The target was small nuclear ribonucleoprotein Sm D2, with this sequence: MSQYAHVPKSELDEAQIRELEEYEISQGPLSVLQQSVRNSSQVLISLRNNKKLLARVKAFDRHCNMVLENVKEMWTETPKGKGKKPVNKDRFISKMFLRGDSVILVLRNAA

The starting binder was a nanobody (VHH): QVKLEESGGGLVQAGGSLRLSCAASGSTVSDYVMGWFRQAPGKEREFVADISGGSGSTYYADSVKGRFTIYRDNYKNTVYLQMNSLKPEDTAVYYCNALDYIAPGFYWGQGTQVTVSS

Here is the predicted structure of the unmutated complex.
């Protein structure tokens, strides 16, 4: 446990803030992303625009902004017209930047 | 919930051919992006090929284009990877993958070993 976890950041120097941030990434919800970076493992990311991404996380920050590689983007479109059924769509993106505010959830492994 | 079972791996000489199979149960393969990934010892798992649900559109990694062909048999609920002109660098454990368009989730098989000797 970081010795700085309960200290206000205004009382920490830059080195102490860096240590706290590293601890929070390793022990907090962002550990899912860190594990993908470290292990080169795939994650599934659900986005607010109802698209999903299967990708490897190359890099991320504490706001969940991400650089993604080898991305399979997936979504569904419903064609206009009565009785039309949804159509599944997908495309490949070799590399992309993803804003963290677009992310709903991240799954590390599905069984 | 889809379950995937790979088969068809083995030892083959360079220049040879091998066909991998990925039999699916619990769901229909045409409802997923079905794909193949591979992982050599000490390396990252890398994309090989996939086939879109419905349309059957295919995409290949540059390293396998022209040598590998992915295709789907909906009656057998199985996806195949035909591997021709195999090279020692194709040696890896090959994993089948199913990626759901709607529900959150992606699924892996247990893998099948492919070894290409020179």
């Amino acid at each position: 446990m970081s010795q700085y976890a309960h200290v206000p950041k205004s009382e920490l120097d830059e080195a102490q803030i860096r240590e706290l941030e590293e601890y929070e990434i390793s022990q907090g919800p962002l550990s899912v992303l860190q594990q993908s970076v470290r292990n080169s493992s795939q994650v599934l990311i659900s986005l607010r625009n109802n698209k999903k991404l299967l990708a490897r996380v190359k890099a991320f920050d504490r706001h969940c902004n991400m650089v993604l590689e080898n991305v399979k983007e997936m979504w569904t479109e419903t064609p206009k017209g009565k009785g039309k059924k949804p159509v599944n769509k997908d495309r490949f993106i070799s590399k992309m930047f993803l804003r963290g505010d677009s992310v709903i959830l991240v799954l590390r492994n599905a069984a | 919930q889809v379950k995937l079972e790979e088969s068809g791996g083995g030892l083959v000489q360079a220049g040879g051919s091998l066909r991998l199979s990925c039999a699916a149960s619990g769901s229909t393969v045409s409802d997923y992006v079905m794909g193949w990934f591979r992982q050599a010892p000490g390396k990252e798992r890398e994309f090989v090929a996939d086939i879109s649900g419905g349309s059957g559109s295919t995409y290949y990694a540059d390293s396998v284009k022209g040598r590998f062909t992915i295709y789907r048999d909906n009656y057998k609920n199985t996806v195949y990877l035909q591997m021709n002109s195999l090279k020692p660098e194709d040696t890896a454990v090959y994993y089948c993958n199913a990626l759901d368009y709607i529900a959150p989730g992606f699924y892996w098989g247990q893998g099948t070993q492919v070894t290409v000797s020179s």

Residues are numbered sequentially along each chain, with no antibody scheme applied. All structures and outcomes here were computed, and none was measured by experiment.

The site lay mostly on the target's strands, where hydrophobic L44, L54, M74 and F92 were mixed with charged K52, K72 and D90. The nanobody's CDR3 hydrogen-bonded through its backbone to target K52 and packed on the two leucines and the methionine, while CDR2 met target K72, D90 and F92. Each candidate was made from, and compared with, the best design so far, called the template.

## Candidate 1: Y101K

With Y101K in CDR3, the predicted association with the target deteriorated sharply. The tyrosine had packed on target M74, N88, K89 and D90, and hydrogen-bonded to K52 and D90. The lysine variant could not be placed reliably, so its contacts were unknown. Presumably a flexible cation was a poor substitute for a broad ring, particularly near target lysines.

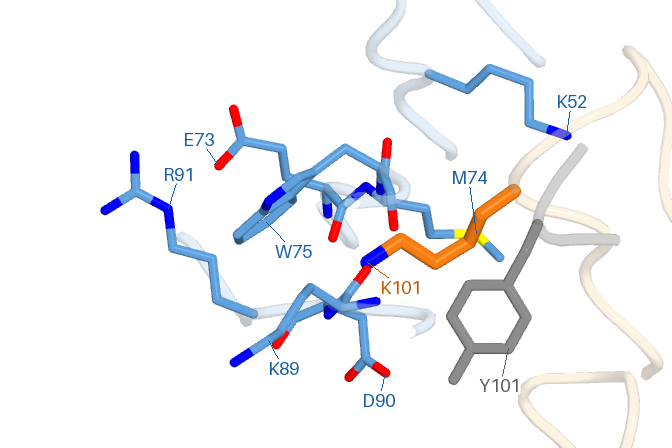
Y101K laid onto the earlier design's pose near target K52, M74 and D90, with the old side chain gray, the new one orange and target residues blue. Each close-up shows one of several predicted models, with close polar atoms joined by dashes; only those that persist from model to model count as bonds in the text.

## Candidate 2: L99K

The computed binding call for L99K, also in CDR3, was essentially no change. Leucine had packed on target L54, K72 and M74, whereas lysine kept only L54. Its aliphatic stem may have stood in for part of the leucine. The starting design remained the template.

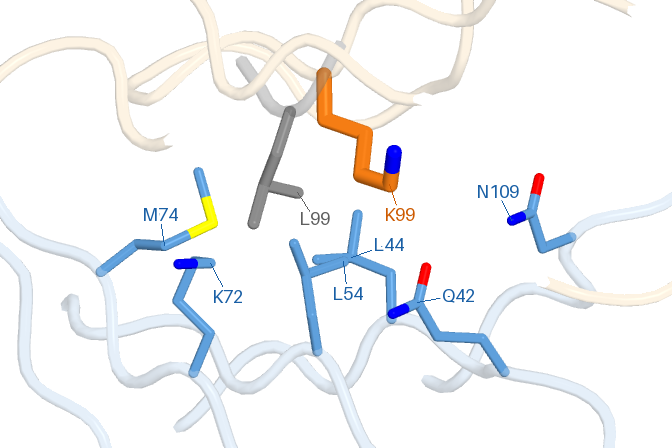
L99K with target L54, K72 and M74.

## Candidate 3: G105H

Relative to the template, G105H in CDR3 was predicted to bind better. Glycine had grazed target L44 and L107, and histidine only brushed L107, so direct contact hardly explained it. Elsewhere, binder W108 began packing on target A110, while binder D100 and A103 lost their backbone hydrogen bonds to target K52. Replacing a flexible glycine may have reseated the loop. This became the template.

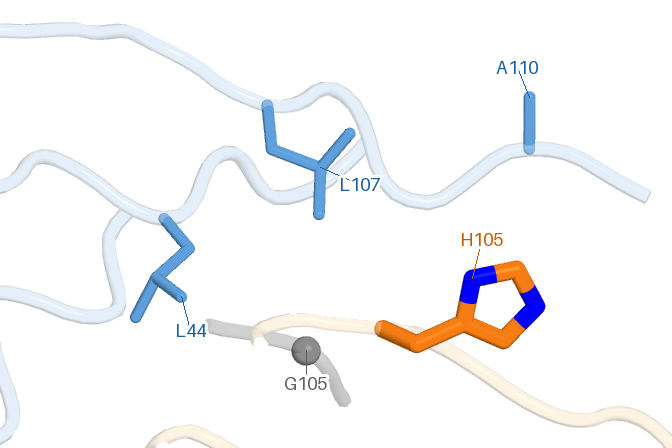
G105H with target L44, L107 and A110.

## Candidate 4: S52T and L99F

Per the model, binding after S52T in CDR2 and L99F in CDR3 moved downward. Serine had hydrogen-bonded to target K72 and D90; threonine kept the D90 bond and packed there, but lost K72. Phenylalanine held on to target L44, which L99 touched in this template, and traded L54 for M74. A new backbone hydrogen bond from binder S55 to target D90 evidently did not compensate. Either replacement could have been responsible, and neither was kept.

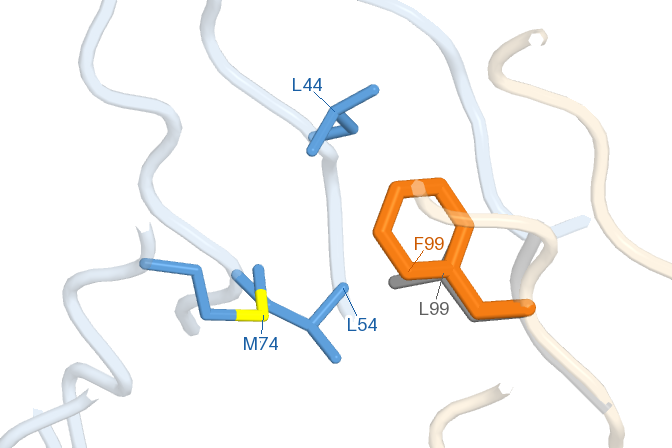
L99F with target L44, L54 and M74.

## Candidate 5: D50R

Introducing D50R into CDR2 greatly decreased the predicted affinity. Aspartate had formed a salt bridge with target K72. Arginine packed on target L54 and K72 and hydrogen-bonded to the backbone of N70, but it put a positive charge beside the lysine. Turning attraction into repulsion probably outweighed the added contacts, and D50 stayed.

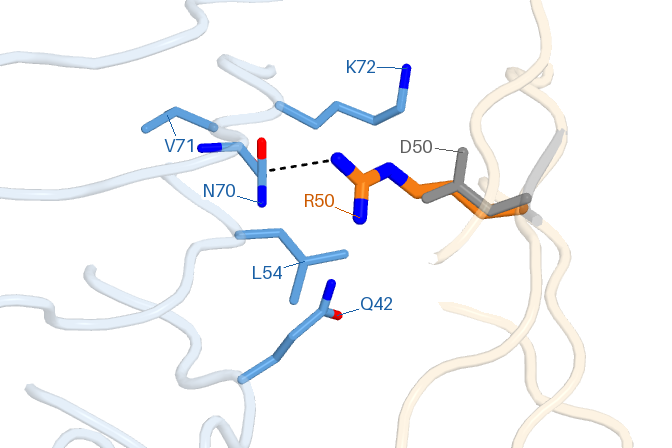
D50R with target L54, N70 and K72.

## Candidate 6: S55T

With S55T in CDR2, the modelled association seemed to weaken. Serine had hydrogen-bonded to target D90, whereas threonine made no lasting contact, and binder W108 also came off target A110. Threonine retains a hydroxyl, but its branching may have disfavored the geometry needed to use it. The template was unchanged.

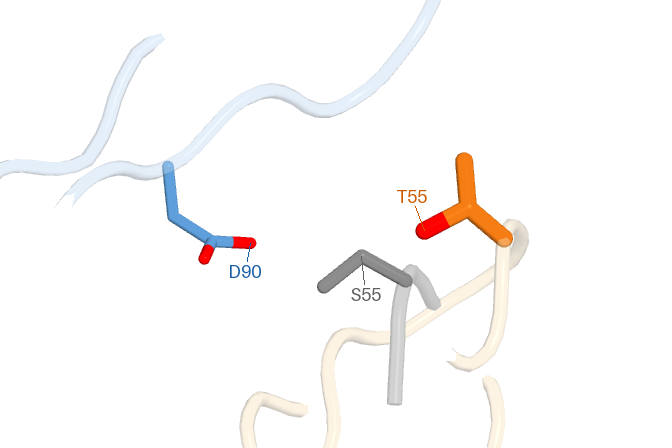
S55T with target D90.

## Candidate 7: D50T and Y59H

The predicted binding call for D50T with Y59H, both in CDR2, was a loss. Neutral threonine only grazed target K72, where aspartate had made its salt bridge. Histidine still packed on target F92 but gave up the tyrosine's hydrogen bond and packing with N70. Both replacements removed polar interactions, so their costs could not be separated, and the pair was dropped.

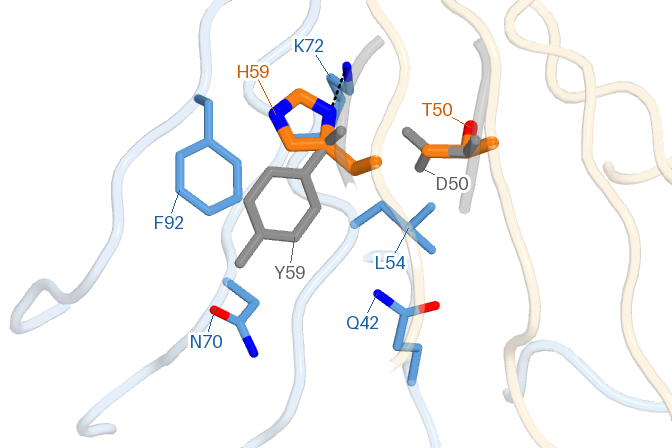
D50T and Y59H with target N70, K72 and F92.

## Candidate 8: H105W

H105W was expected to bind worse than the template. A glancing contact with target L107 became an equally light one with L44. Binder D100 and A103 regained their backbone hydrogen bonds to target K52, while binder L99 lost its packing on target L44. Those two bonds had now twice belonged to the less favored design, which suggested that how the loop sat mattered more than keeping them. Histidine was retained.

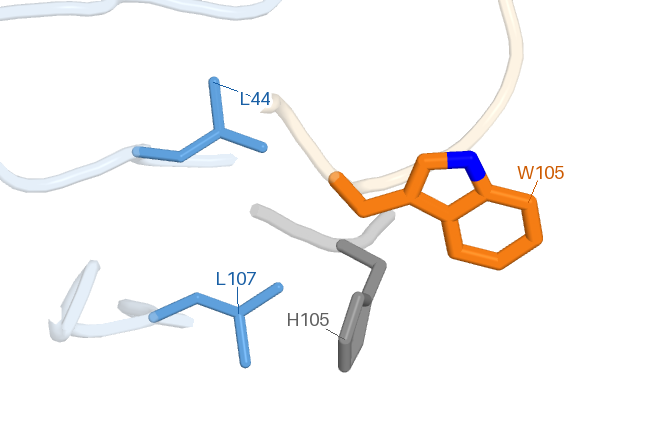
H105W with target L44 and L107.

## Candidate 9: V33A and S52R

After V33A in CDR1 and S52R in CDR2, computed binding moved steeply downward. Valine had packed on target K72, and serine had hydrogen-bonded to K72 and D90. The variant had no dependable pose. Reduced packing and a bulky cation near the lysine were both plausible causes, and the pair was discarded.

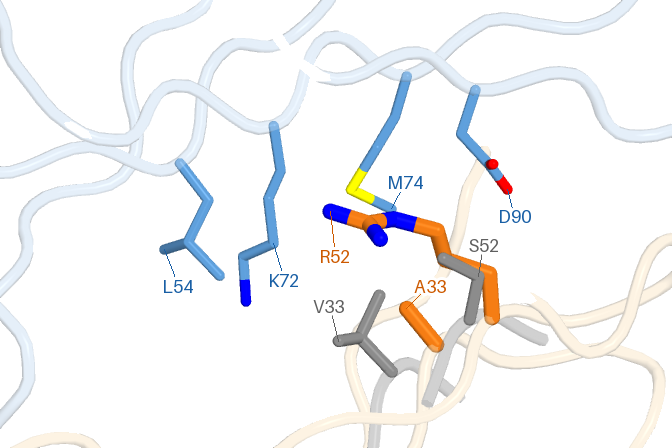
V33A and S52R with target K72, M74 and D90.

## Candidate 10: Y101F and F106L

Introducing Y101F and F106L into CDR3 lowered the predicted affinity. In this template, Y101 had packed on target L44, K52 and M74. F101 exchanged L44 for W75 and N88 and added a backbone hydrogen bond to K52. F106 had spread across target L44, L54, L107, R108 and N109, but leucine merely brushed N109 and A110.

The pose shifted, and binder S52, Y59 and W108 lost contacts with target K72, F92 and N109, respectively. Losing the ring at 106 looked the likelier cause, though it was not tested alone. The template stood.

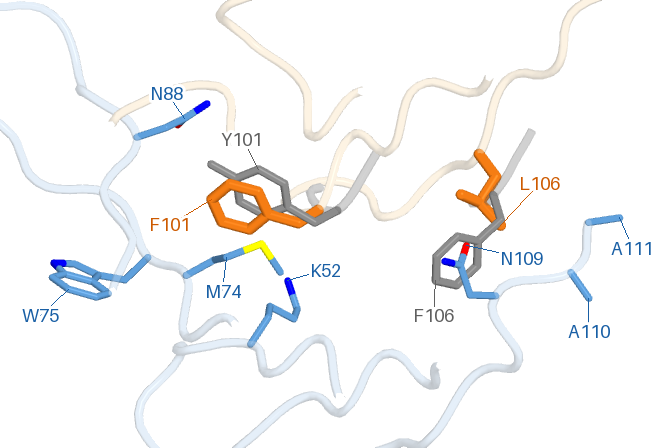
Y101F and F106L with target K52, M74, W75, N109 and A110.

## Candidate 11: G53S and P104L

With G53S in CDR2 and P104L in CDR3, the predicted association seemed to hold. Serine grazed target N88 and D90, much as glycine had grazed D90. Proline had packed on target L44 and L107, whereas leucine packed on target K52 and L105, and binder Y101 gained a hydrogen bond to the backbone of target W75. This looked like an even exchange, and it was not carried forward.

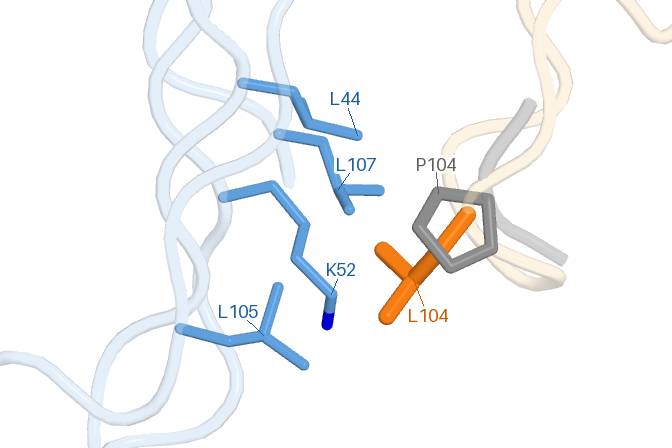
P104L with target L44, K52, L105 and L107.

## Candidate 12: D50Y and Y59N

For D50Y with Y59N, the computed binding call was a loss. Tyrosine at 50 packed on target K72 but could not reproduce the salt bridge. Asparagine at 59 kept target F92 and lost N70, as histidine had. Again the two effects were entangled, and the template kept both original residues.

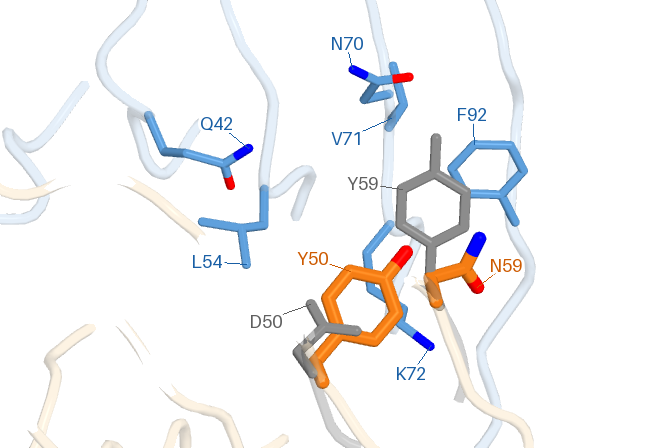
D50Y and Y59N with target N70, K72 and F92.

## Candidate 13: D50W and L99P

Compared with the template, D50W with L99P was predicted to bind less well. Tryptophan packed on target L54 and K72 in place of the salt bridge, and proline left target L44 and L54 for M74. Binder D31 and G53 picked up hydrogen bonds to target N88 and D90, respectively, while binder S52 lost its bond to target K72. The result fitted a preference for an acid at 50, although proline may also have distorted CDR3. Neither was adopted.

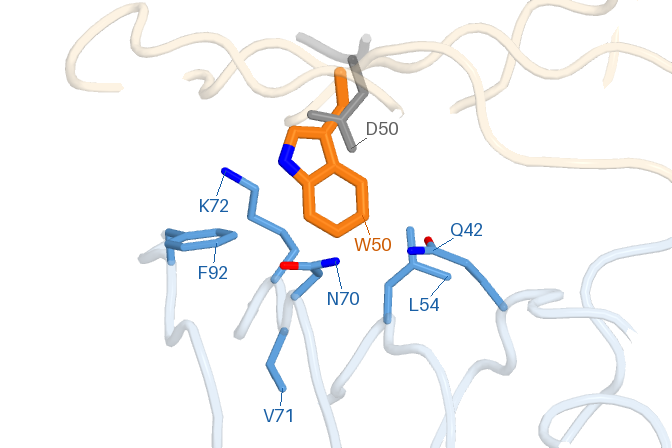
D50W with target L54 and K72.

## Candidate 14: L99M and Y101N

In the model, binding after L99M and Y101N fell a long way. Methionine kept target L44 and swapped L54 for M74. Asparagine made a backbone hydrogen bond to target K52 and packed on M74 and N88, but lacked the tyrosine's packing on L44 and K52. Given the earlier lysine result, I suspected the missing ring, without being able to exclude the methionine. The pair was set aside.

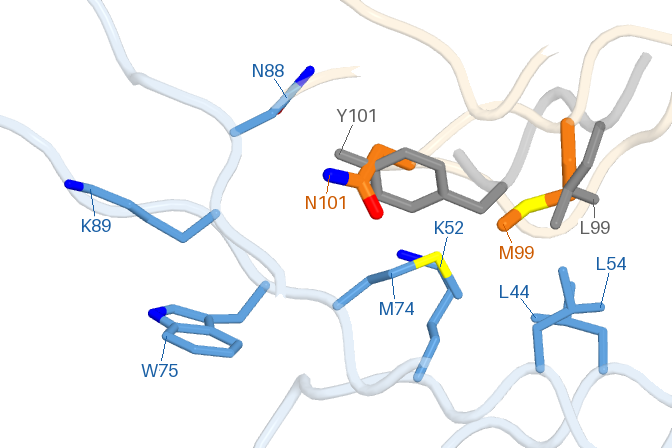
L99M and Y101N with target L44, K52, L54, M74 and N88.

## Candidate 15: Y101F and P104A

Introducing Y101F and P104A increased the predicted affinity. Phenylalanine left target L44 but packed on K52, M74, W75, T76 and N88, with a backbone hydrogen bond to K52. Alanine only skimmed target L44, K52 and L107, where proline had packed on the two leucines. Removing proline may have let the ring settle along the target's strand, but credit belonged to the pair. F101 was evidently acceptable here, strengthening the earlier suspicion of F106L. This became the template.

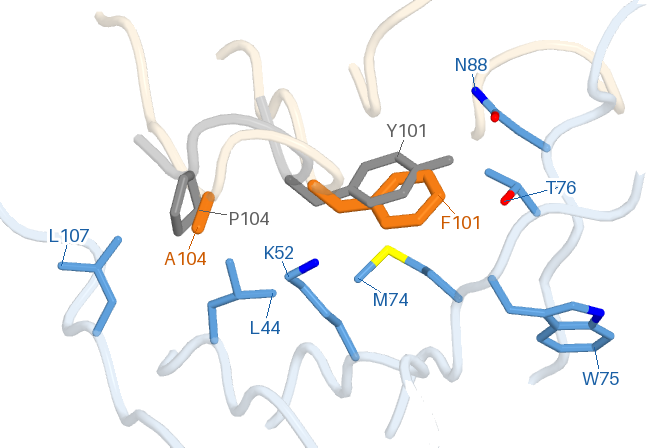
Y101F and P104A with target L44, K52, M74, W75, T76 and L107.

## Candidate 16: F101W and A104E

With F101W and A104E, the modelled association seemed to improve. Tryptophan preserved the phenylalanine's contacts except target T76. Glutamate went well beyond alanine's light touches, forming a salt bridge with target K52, hydrogen-bonding to S46 and packing on L44, K52 and L105. Binder S52 lost its hydrogen bond to target K72, and binder L99 its packing on target M74. The new charge pair was an attractive explanation, though the larger ring may have contributed. Both replacements entered the template.

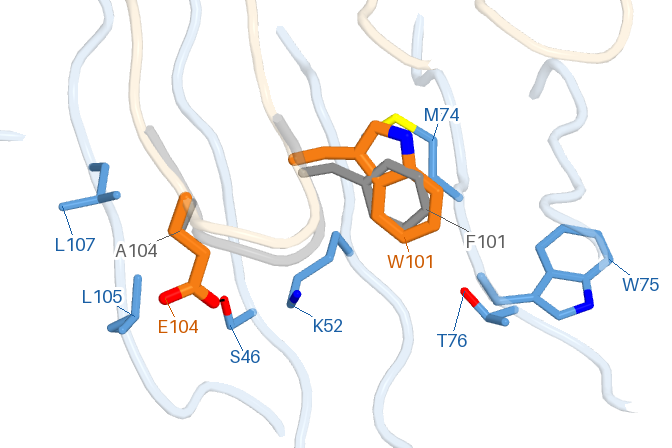
F101W and A104E with target S46, K52, M74, W75 and L105.

## Candidate 17: S57G

The predicted binding call for S57G in CDR2 was about even. Serine had only grazed target K72 and D90, and glycine still grazed K72, so there was apparently little to lose. The template kept its serine.

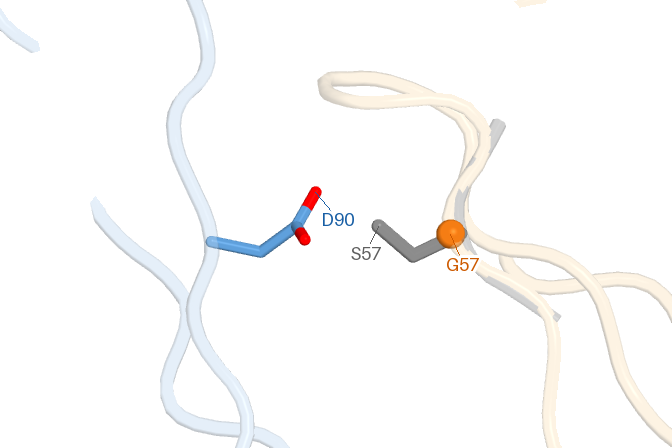
S57G with target D90.

## The resulting design

The best design was candidate 16, carrying Y101W, P104E and G105H relative to the start. It was predicted to bind far better than the starting nanobody, with a confidently modelled interface.

Its sequence was: QVKLEESGGGLVQAGGSLRLSCAASGSTVSDYVMGWFRQAPGKEREFVADISGGSGSTYYADSVKGRFTIYRDNYKNTVYLQMNSLKPEDTAVYYCNALDWIAEHFYWGQGTQVTVSS

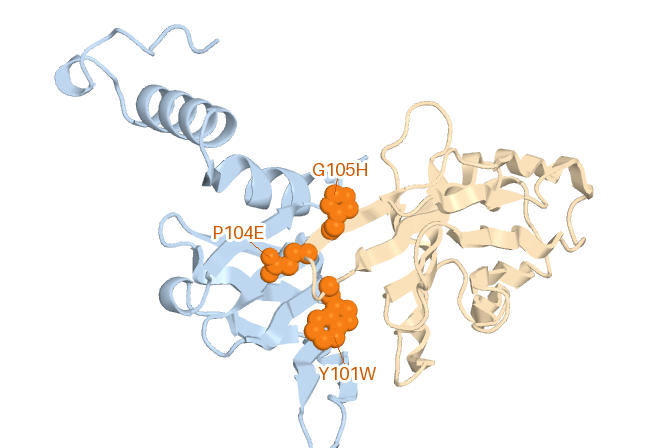
The whole final complex, with the target pale blue, the binder pale orange and side chains that differ from the start as orange spheres.

## What the target wanted

The predictions favored an acid facing each of two target lysines: binder D50 at K72 and binder E104 at K52. Every candidate lacking D50 fared worse, and E104 arrived in a successful pair. They also favored aromatics in CDR3, with binder W101 on target K52, M74, W75 and N88, and binder F106 on target L44, L54, R108 and N109. Histidine was preferred to glycine or tryptophan at binder position 105, probably for an indirect effect on the loop.

Around that core, the favored design kept small hydroxyls at binder S52 and S55 for target D90, binder Y59 on target N70 and F92, and binder L99 on target L44 and L54. Framework W108 of the binder lay along target N109 to A111.

The predictions argued against a positive charge at binder position 50, a nonaromatic residue at 101 and threonine at 55. On evidence from pairs alone, they also discouraged arginine at 52 and smaller side chains at 59 or 106.